Editing an antibody Fv against phiCh1-VP20

The target is the virus protein phiCh1-VP20: MTDRDITEYEEQEWPIEEGETQSEIEYEFLNGGSMKYLVQDPETETIMSFIAPQMGEEEKTQSERQFELNRDSIVAPELTMERWRDLRTADQIGLTNEVSEAIGLDRVLGNAVDSRDHLPDELLPE

The starting Fv, our first template, is: VH: QVQLVQSGAEVKKPGSSVKVSCKASGGFFSNDFISWVRQAPGQGLEWMGSIAPFFGIANYAQKFQGRVTITADESTSTAYMELSSLRSEDTAVYYCARDFGGILYHWGQGTLVTVSS VL: DIQMTQSPSSVSASVGDRVTITCRASQGIGDYLNWYQQKPGKAPKLLIYAAYPLFSGVPSRFSGSGSGTDFTLTISSLQPEDFATYYCQQFFRGTTFGQGTKVEIK

Folding the sequences together gives this model.
């Protein structure tokens, strides 16, 4: 049966507003400085590229994958390659962890007991 | 104390397959992979591959492409590594580890797999 | 593949000695290097990640240094419990371990 009137469905107001998926994080760098970032969900392709490492001649480095995730997720302030190169590797890793949590990977997929005590916080220097 | 618990030792014949399990006590973490690393008797460590458990996406070292399959069961928080066409040089202890971006920060106890005729 | 070469293959030292282990990468890897300790019959344990930060619970006598291709793990005052084999591991592109350095207490 395909003669339903679809007008009622099409007249509904779209309930999602621009920017609704944005959130704020604050990251403390190894040197003790800090920065607030406005973060939003990136395109699915960006997420899949980050989690699906490749082996062989064309494999991106960890730094490249991390940069791309952060660049595509951070709305402000802009993360440029110059700023990325200023970071020690531990700060690159730490910022990536905070951004990945903010874009919902941790919450959507679920975690067991207190995942924040295990890897990202324990690996980052005080 | 041990957050990754692996299945018990196995004795296998050449040409067969082995499937080792790794239960993540406390569950999988969304930012983590589970990596598999083996160590032949008296030898060093050799990375075999990893899986992002919630996405079901696995990556393999080129040496093991075609012989290794890594899977995960989210409902039981268990990862699996299956190695096929076993040879005597596959005799090793097989470890799983929680892997954050290439940092293997917590390891299972290891599973000895012995391949002999 | 990025090759990791450790030296020495083994070292015999006394309690209190300063022990230095080196690791060389076949190409530049920035600070993308980890150090692990493995005692006989046990799984490896992470000591140092990203060249120098200590993993949680690791004693301060362990330190890491280096960048690019040449890296060093130092034990400032060797203790009896430091008898183990030490591995470096790059994670710049894929994952590769060094062949290991065995530290023996005299």
């Amino acid at each position: 049966m395909t003669d339903r009137d679809i007008t009622e469905y099409e007249e509904q107001e779209w309930p999602i507003e621009e920017g609704e998926t944005q959130s704020e994080i604050e990251y403390e760098f190894l040197n003790g400085g800090s920065m607030k970032y406005l973060v939003q969900d990136p395109e699915t392709e960006t997420i899949m590229s980050f989690i699906a490492p490749q082996m062989g001649e064309e494999e991106k480095t960890q730094s490249e994958r991390q940069f791309e995730l952060n660049r595509d997720s951070i709305v402000a302030p802009e993360l440029t390659m110059e700023r990325w190169r200023d970071l020690r590797t531990a700060d690159q890793i730490g910022l990536t962890n905070e951004v990945s949590e903010a874009i919902g990977l941790d919450r959507v997929l679920g975690n067991a007991v207190d995942s924040r005590d295990h890897l990202p916080d324990e690996l980052l220097p005080e | 104390q041990v957050q990754l618990v692996q299945s018990g030792a196995e004795v296998k014949k050449p040409g067969s397959s082995v499937k080792v399990s790794c239960k993540a006590s406390g569950g999988f973490f969304s930012n983590d992979f589970i990596s598999w690393v083996r160590q032949a008797p008296g030898q060093g460590l050799e990375w075999m591959g990893s899986i992002a458990p919630f996405f079901g996406i696995a990556n393999y070292a080129q040496k093991f492409q075609g012989r290794v399959t890594i899977t995960a069961d989210e409902s039981t928080s268990t990862a699996y590594m299956e190695l096929s066409s076993l040879r005597s040089e596959d005799t090793a202890v097989y470890y799983c580890a929680r892997d954050f971006g290439g940092i293997l920060y917590h390891w299972g106890q290891g599973t000895l797999v012995t391949v002999s005729s | 593949d990025i090759q990791m070469t450790q030296s020495p293959s083994s070292v015999s030292a006394s309690v209190g000695d300063r022990v230095t282990i080196t690791c060389r990468a076949s190409q530049g890897i920035g600070d993308y290097l980890n150090w692990y300790q493995q005692k006989p019959g046990k799984a490896p344990k992470l000591l140092i990640y990203a060249a120098y930060p200590l993993f949680s619970g690791v004693p301060s006598r362990f330190s890491g240094s280096g960048s690019g291709t040449d890296f060093t793990l130092t034990i400032s005052s060797l203790q009896p419990e430091d008898f183990a084999t030490y591995y470096c591991q790059q994670f710049f592109r894929g994952t590769t371990f060094g062949q290991g350095t065995k530290v023996e207490i005299k």

Structures and binding changes alike are computed predictions, not lab measurements.

How do HC F100M, LC A50Q and LC S56N affect this binder? (HC and LC mark its heavy and light chains, each numbered sequentially; unmarked residues are the target's.) The variant is predicted to fall far below the template. Originally, HC F100 lies against I93, N97, L119 and L123, LC A50 against T89, and LC S56 against E122. The variant cannot be placed reliably, so no one edit can be blamed.

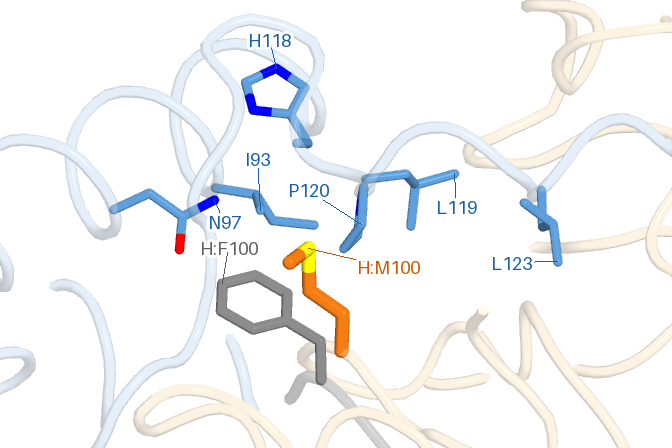
HC F100M with I93, N97, L119 and L123; old side chains are gray, new ones orange and target residues blue. Only one of the repeated predictions is pictured each time, with dashes for its possible hydrogen bonds; only those that persist from model to model count as bonds in the text.

Are HC N31Y and HC F55I neutral for binding? No, they are predicted to be detrimental. HC N31 hydrogen-bonds to N97 and S100, whereas the tyrosine rests on H118 and L119. HC F55 covers I47, M48, I51, L105 and L109, but isoleucine reaches only I51, which HC I57 no longer contacts. Lost hydrogen bonds and reduced hydrophobic cover could both contribute.

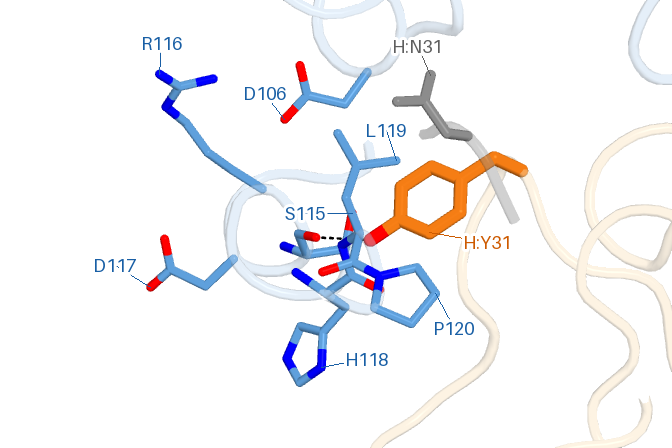
HC N31Y with H118 and L119.

Would HC G27L with HC F55R make binding weaker or stronger? Much weaker, by prediction, with no dependable pose. HC G27 has no steady contact to lose, while arginine would bring a charge to the hydrophobic patch under HC F55, a plausible but unisolated cause.

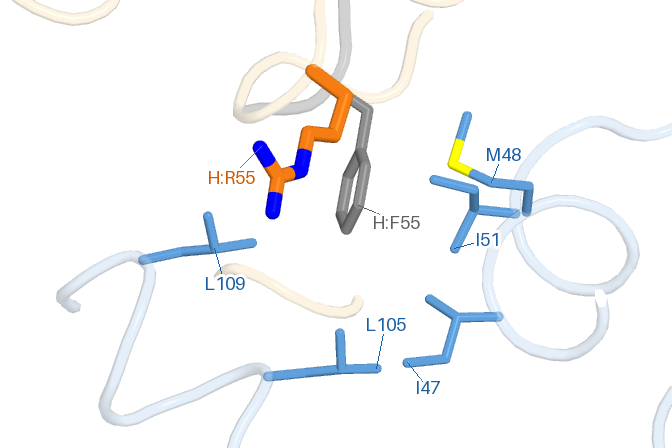
HC F55R, laid onto the template's pose, with I47, M48, I51, L105 and L109.

How does a variant with HC F55L, LC D31H and LC F91L compare with the template? It is expected to underperform badly. The edits remove the ring on the I51 patch, the carboxylate paired with R88 and the ring against I93, respectively. The new contacts are too uncertain to read.

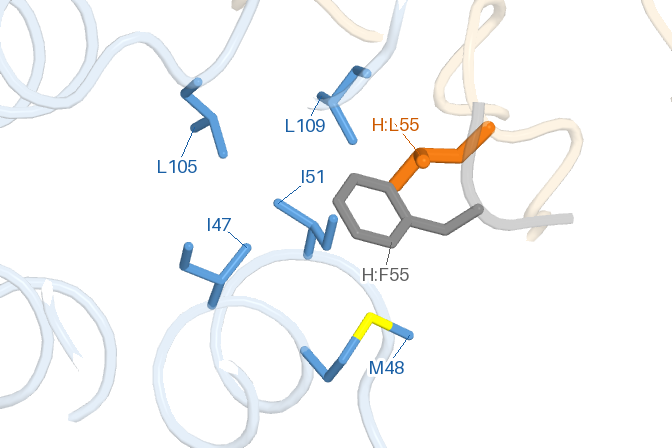
HC F55L with I47, M48, I51, L105 and L109.

Is HC F33Y with HC A52P a neutral change? Yes, roughly neutral in the prediction, and the template stays. The binder sits differently: the HC 33 ring moves from I51 to P53, and the proline meets A52 and P53 where alanine only grazed I51. The exchanges seem to balance.

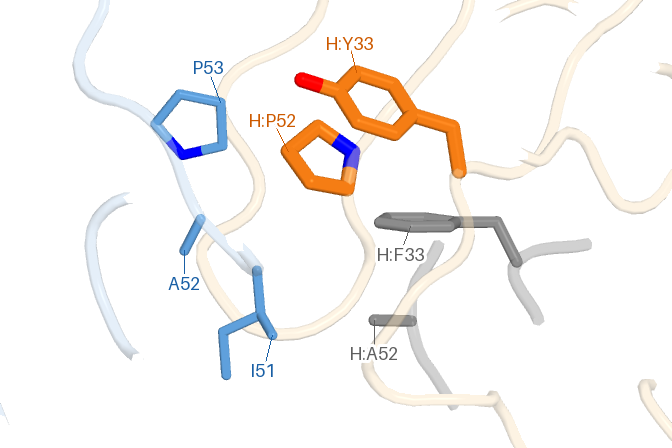
HC F33Y and HC A52P with I51, A52 and P53.

Would HC F29H, HC G101H and LC A50H weaken or strengthen binding? They are predicted to weaken it greatly. In the template, HC F29 skims A112, S115 and H118, the HC G101 backbone hydrogen-bonds to Q62, and LC A50 sits against T89. Histidine may fit poorly at either small position, but no reliable pose confirms this.

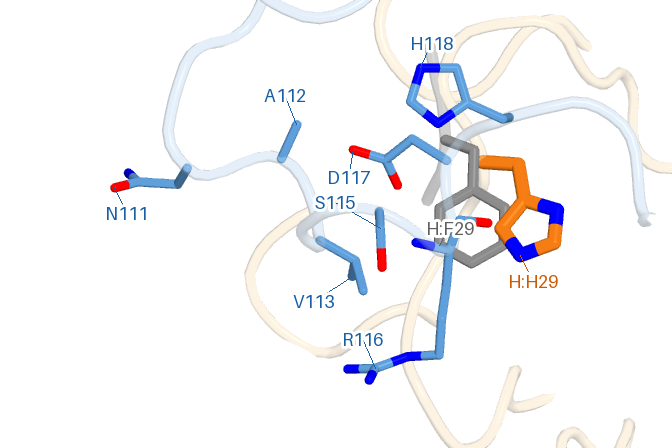
HC F29H with A112, S115 and H118.

What do HC G27V, LC Y32N and LC F92T do to the binder? Modelled binding drops far below the template's, and the pose is unresolved. LC Y32 normally fits against Q62, S63 and T89 and hydrogen-bonds to Q66 and Q92, a span asparagine probably cannot cover. LC F92, which touches T61 and bonds to the Q62 backbone, may matter too.

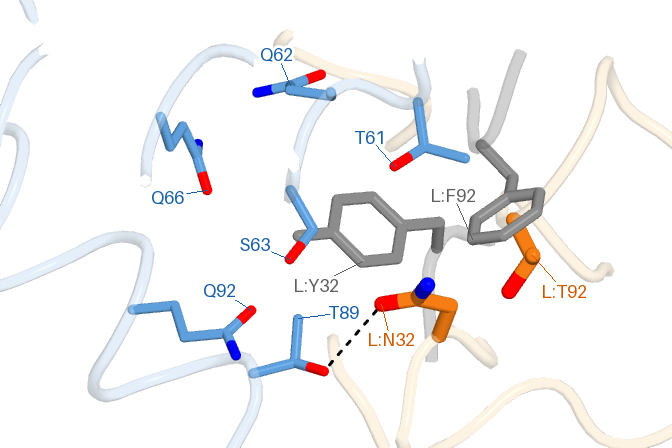
LC Y32N and LC F92T with T61, Q62, Q66 and Q92.

Are LC D31Q, LC Y49W and LC F92R neutral together? No, they are predicted to be highly detrimental, leaving no trustworthy pose. Glutamine lacks the charge for the R88 salt bridge, tryptophan replaces a tyrosine bonded to the L123 backbone, and arginine puts a charge where a ring met T61. Any could be responsible.

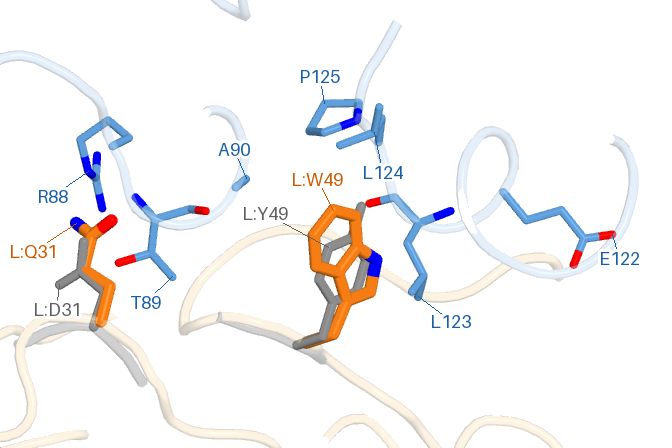
LC Y49W and LC D31Q, laid onto the template's pose, with R88, T89 and L123.

Would the HC N31K, LC D31E variant bind more weakly or more strongly? More strongly, by prediction, and it becomes the template. HC K31 trades hydrogen bonds to N97 and S100 for a salt bridge with E101, plus packing and a backbone hydrogen bond with L105. LC E31 keeps the R88 bridge and adds a hydrogen bond to the T89 backbone. As the pose shifts, HC F29 reaches V108 and HC S30 bonds to R107. Long, complementary charged side chains seem to suit these sites, though neither edit is tested alone.

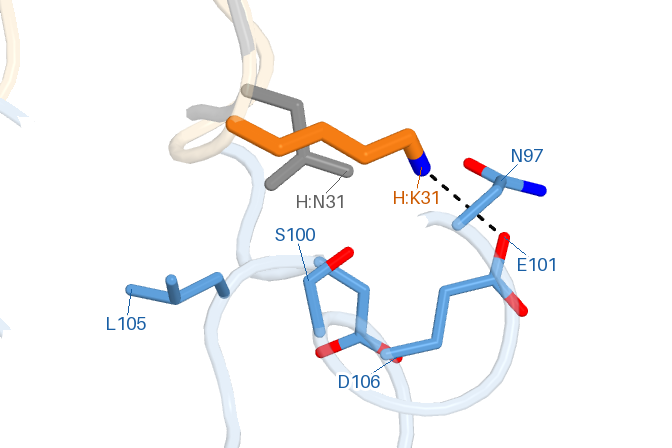
HC N31K with N97, S100, E101 and L105.

How do HC F28S and HC I57W fare against this template? They are expected to underperform it. Tryptophan touches the same M48, I51, A52 and P53 as isoleucine, while serine gives up glancing contact with R107 through L109. The binder shifts, and HC F29 loses V108 and HC S30 loses L105, which may outweigh the packing gained elsewhere.

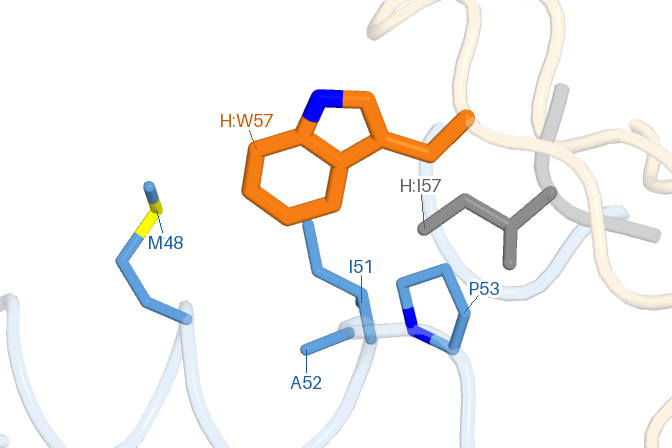
HC I57W with M48, I51, A52 and P53.

Is HC G27Y with HC F54L neutral? No, computed binding worsens. The tyrosine finds no steady partner, and leucine meets L105 and V108 where HC F54 met R107 and L109. Despite new contacts with P120 and E122, HC F29 again loses V108 and HC S30 loses L105, a possible cause.

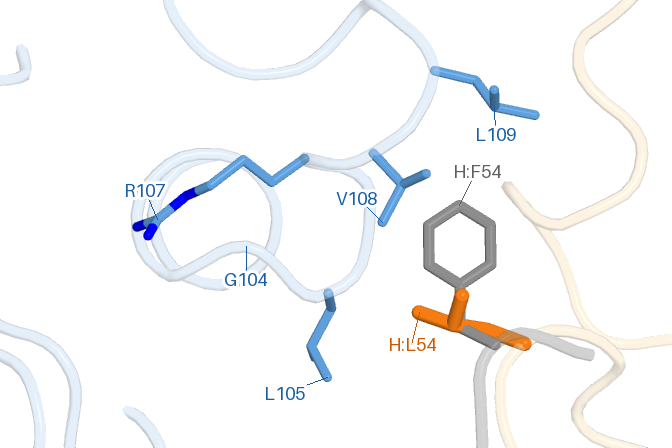
HC F54L with L105, R107, V108 and L109.

Would HC G26D and LC F92I make binding weaker or stronger? Probably neither: predicted binding is about equal, and the template stays. HC 26 remains at the fringe near V108. LC I92 preserves both the T61 contact and the backbone hydrogen bond with Q62, suggesting that a ring is dispensable here.

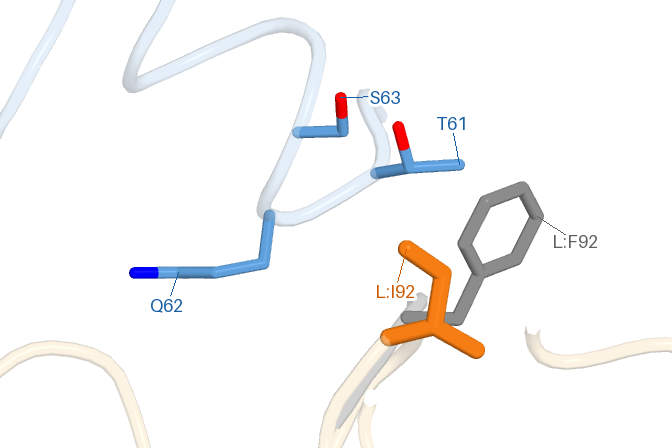
LC F92I with T61, Q62 and S63.

How do HC A52F, HC I57V and HC F100N affect the binder? The variant is predicted to outperform the template, and replaces it. HC F52 reaches I51, where alanine had no steady contact. HC V57 keeps I51, A52 and P53 but releases M48, and HC N100 exchanges packing on I93 and N97 for a hydrogen bond to N97. The pose shifts too. Added hydrophobic cover and a polar partner for N97 may share the credit.

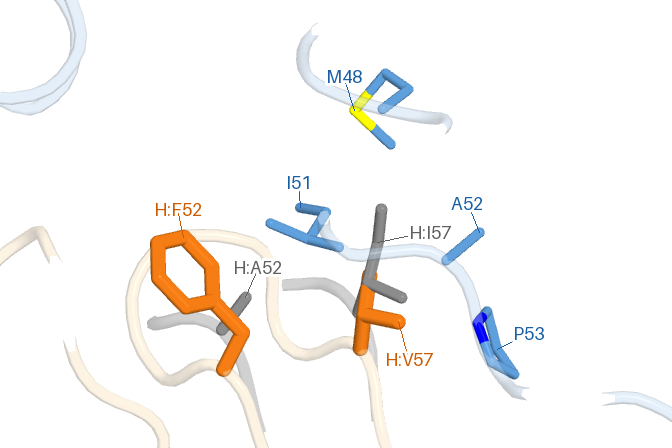
HC I57V and HC A52F with M48, I51, A52 and P53.

Are HC F55W, HC A58W and LC Y49I neutral for binding? No, the predicted loss is large. Local contacts explain little: HC W55 retains M48, I51 and L109, HC 58 still only brushes P53, and LC 49 loses a faint touch on A90. Elsewhere, the HC K31 bridge to E101 and the HC N100 bond to N97 disappear, perhaps because added bulk disturbs the fit.

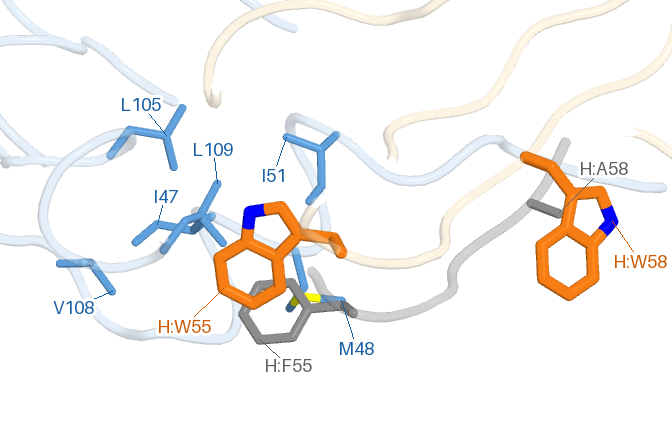
HC F55W and HC A58W with M48, I51 and L109.

Would HC F54I, LC A50H and LC L54F weaken or strengthen binding? It is expected to be far weaker. HC I54 gains V108, LC H50 keeps T89 but loses A90, and LC 54 stays out of contact. The binder shifts, breaking the E101 salt bridge and contacts with L109 and P53. Crowding at LC 50 is one possible reason.

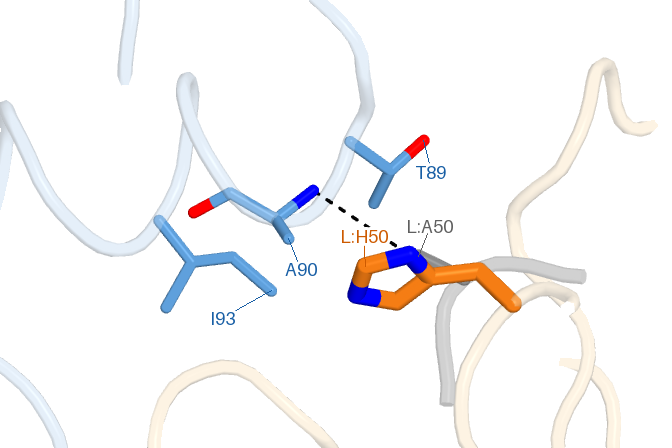
LC A50H with T89, A90 and I93.

How does a variant with LC E31W, LC Y49I and LC R93W compare? It is predicted to do far worse than the template, with no credible pose. Bulky neutral rings replace the glutamate that holds R88 and T89 and the arginine that hydrogen-bonds to the E59 backbone. Losing these polar anchors likely matters more than losing the marginal A90 contact of LC Y49.

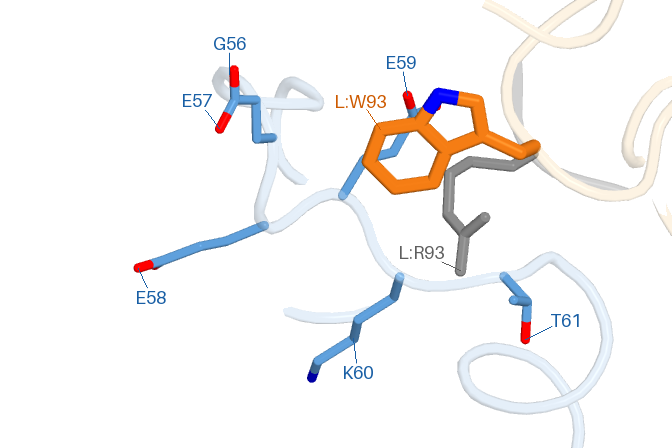
LC R93W, laid onto the template's pose, with E58, E59 and K60.

Is HC F29D with HC G101L a neutral change? No, it is predicted to be beneficial, and both edits are kept. HC 29 has no steady contact before or after. HC L101 retains glycine's backbone hydrogen bond to Q62 and adds packing against F50, Q62, Q66, I93 and T96. In the shifted pose, HC F52 gains D106 and HC N59 engages I51 and Q54. Leucine filling a partly hydrophobic space is the likeliest explanation, though the edits are not separated.

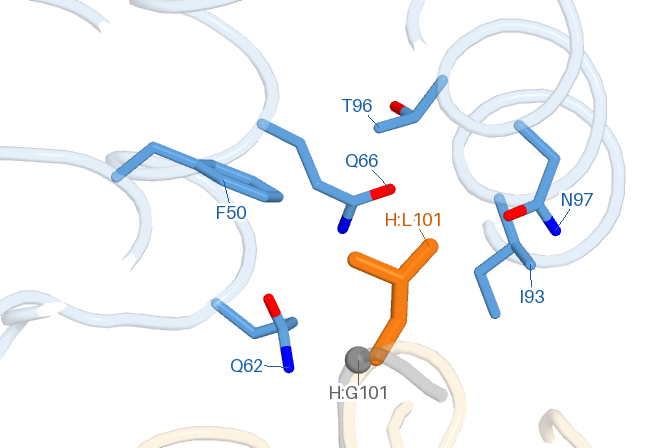
HC G101L with F50, Q62, Q66, I93 and T96.

This variant is the best overall, predicted to bind far better than the start. It carries HC F29D, HC N31K, HC A52F, HC I57V, HC F100N, HC G101L and LC D31E: VH: QVQLVQSGAEVKKPGSSVKVSCKASGGFDSKDFISWVRQAPGQGLEWMGSIFPFFGVANYAQKFQGRVTITADESTSTAYMELSSLRSEDTAVYYCARDNLGILYHWGQGTLVTVSS VL: DIQMTQSPSSVSASVGDRVTITCRASQGIGEYLNWYQQKPGKAPKLLIYAAYPLFSGVPSRFSGSGSGTDFTLTISSLQPEDFATYYCQQFFRGTTFGQGTKVEIK

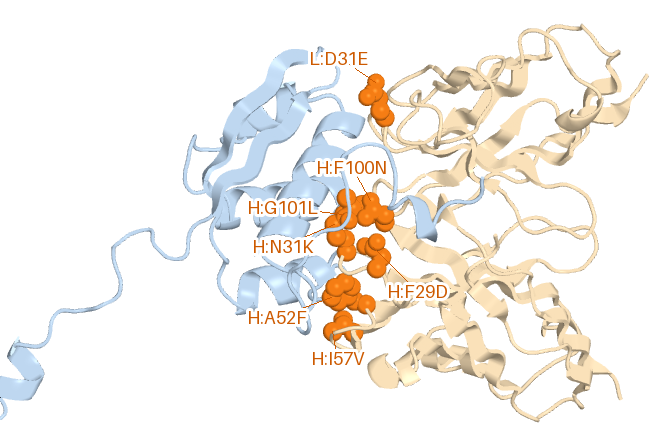
The final complex, with the target pale blue, the binder pale orange and side chains that differ from the start as orange spheres.

Against this target, the predictions favor hydrophobic packing supported by matched charges: lysine at HC 31 for E101 and an acidic side chain at LC 31 for R88. They favor phenylalanines at HC 52 and HC 55 and a modest aliphatic residue at HC 57 over I51, leucine at HC 101 against F50 and I93, and a hydrogen-bonding partner for N97 at HC 100. LC Y32, LC F91 and LC R93 are worth retaining for their contacts with Q66, I93 and E59, while LC 92 tolerates isoleucine.

Because edits always come in groups, the warnings are inferences. The predictions disfavor replacing HC F54 or HC F55, removing the negative charge at LC 31, enlarging LC A50, and adding tryptophans that reach no new partners.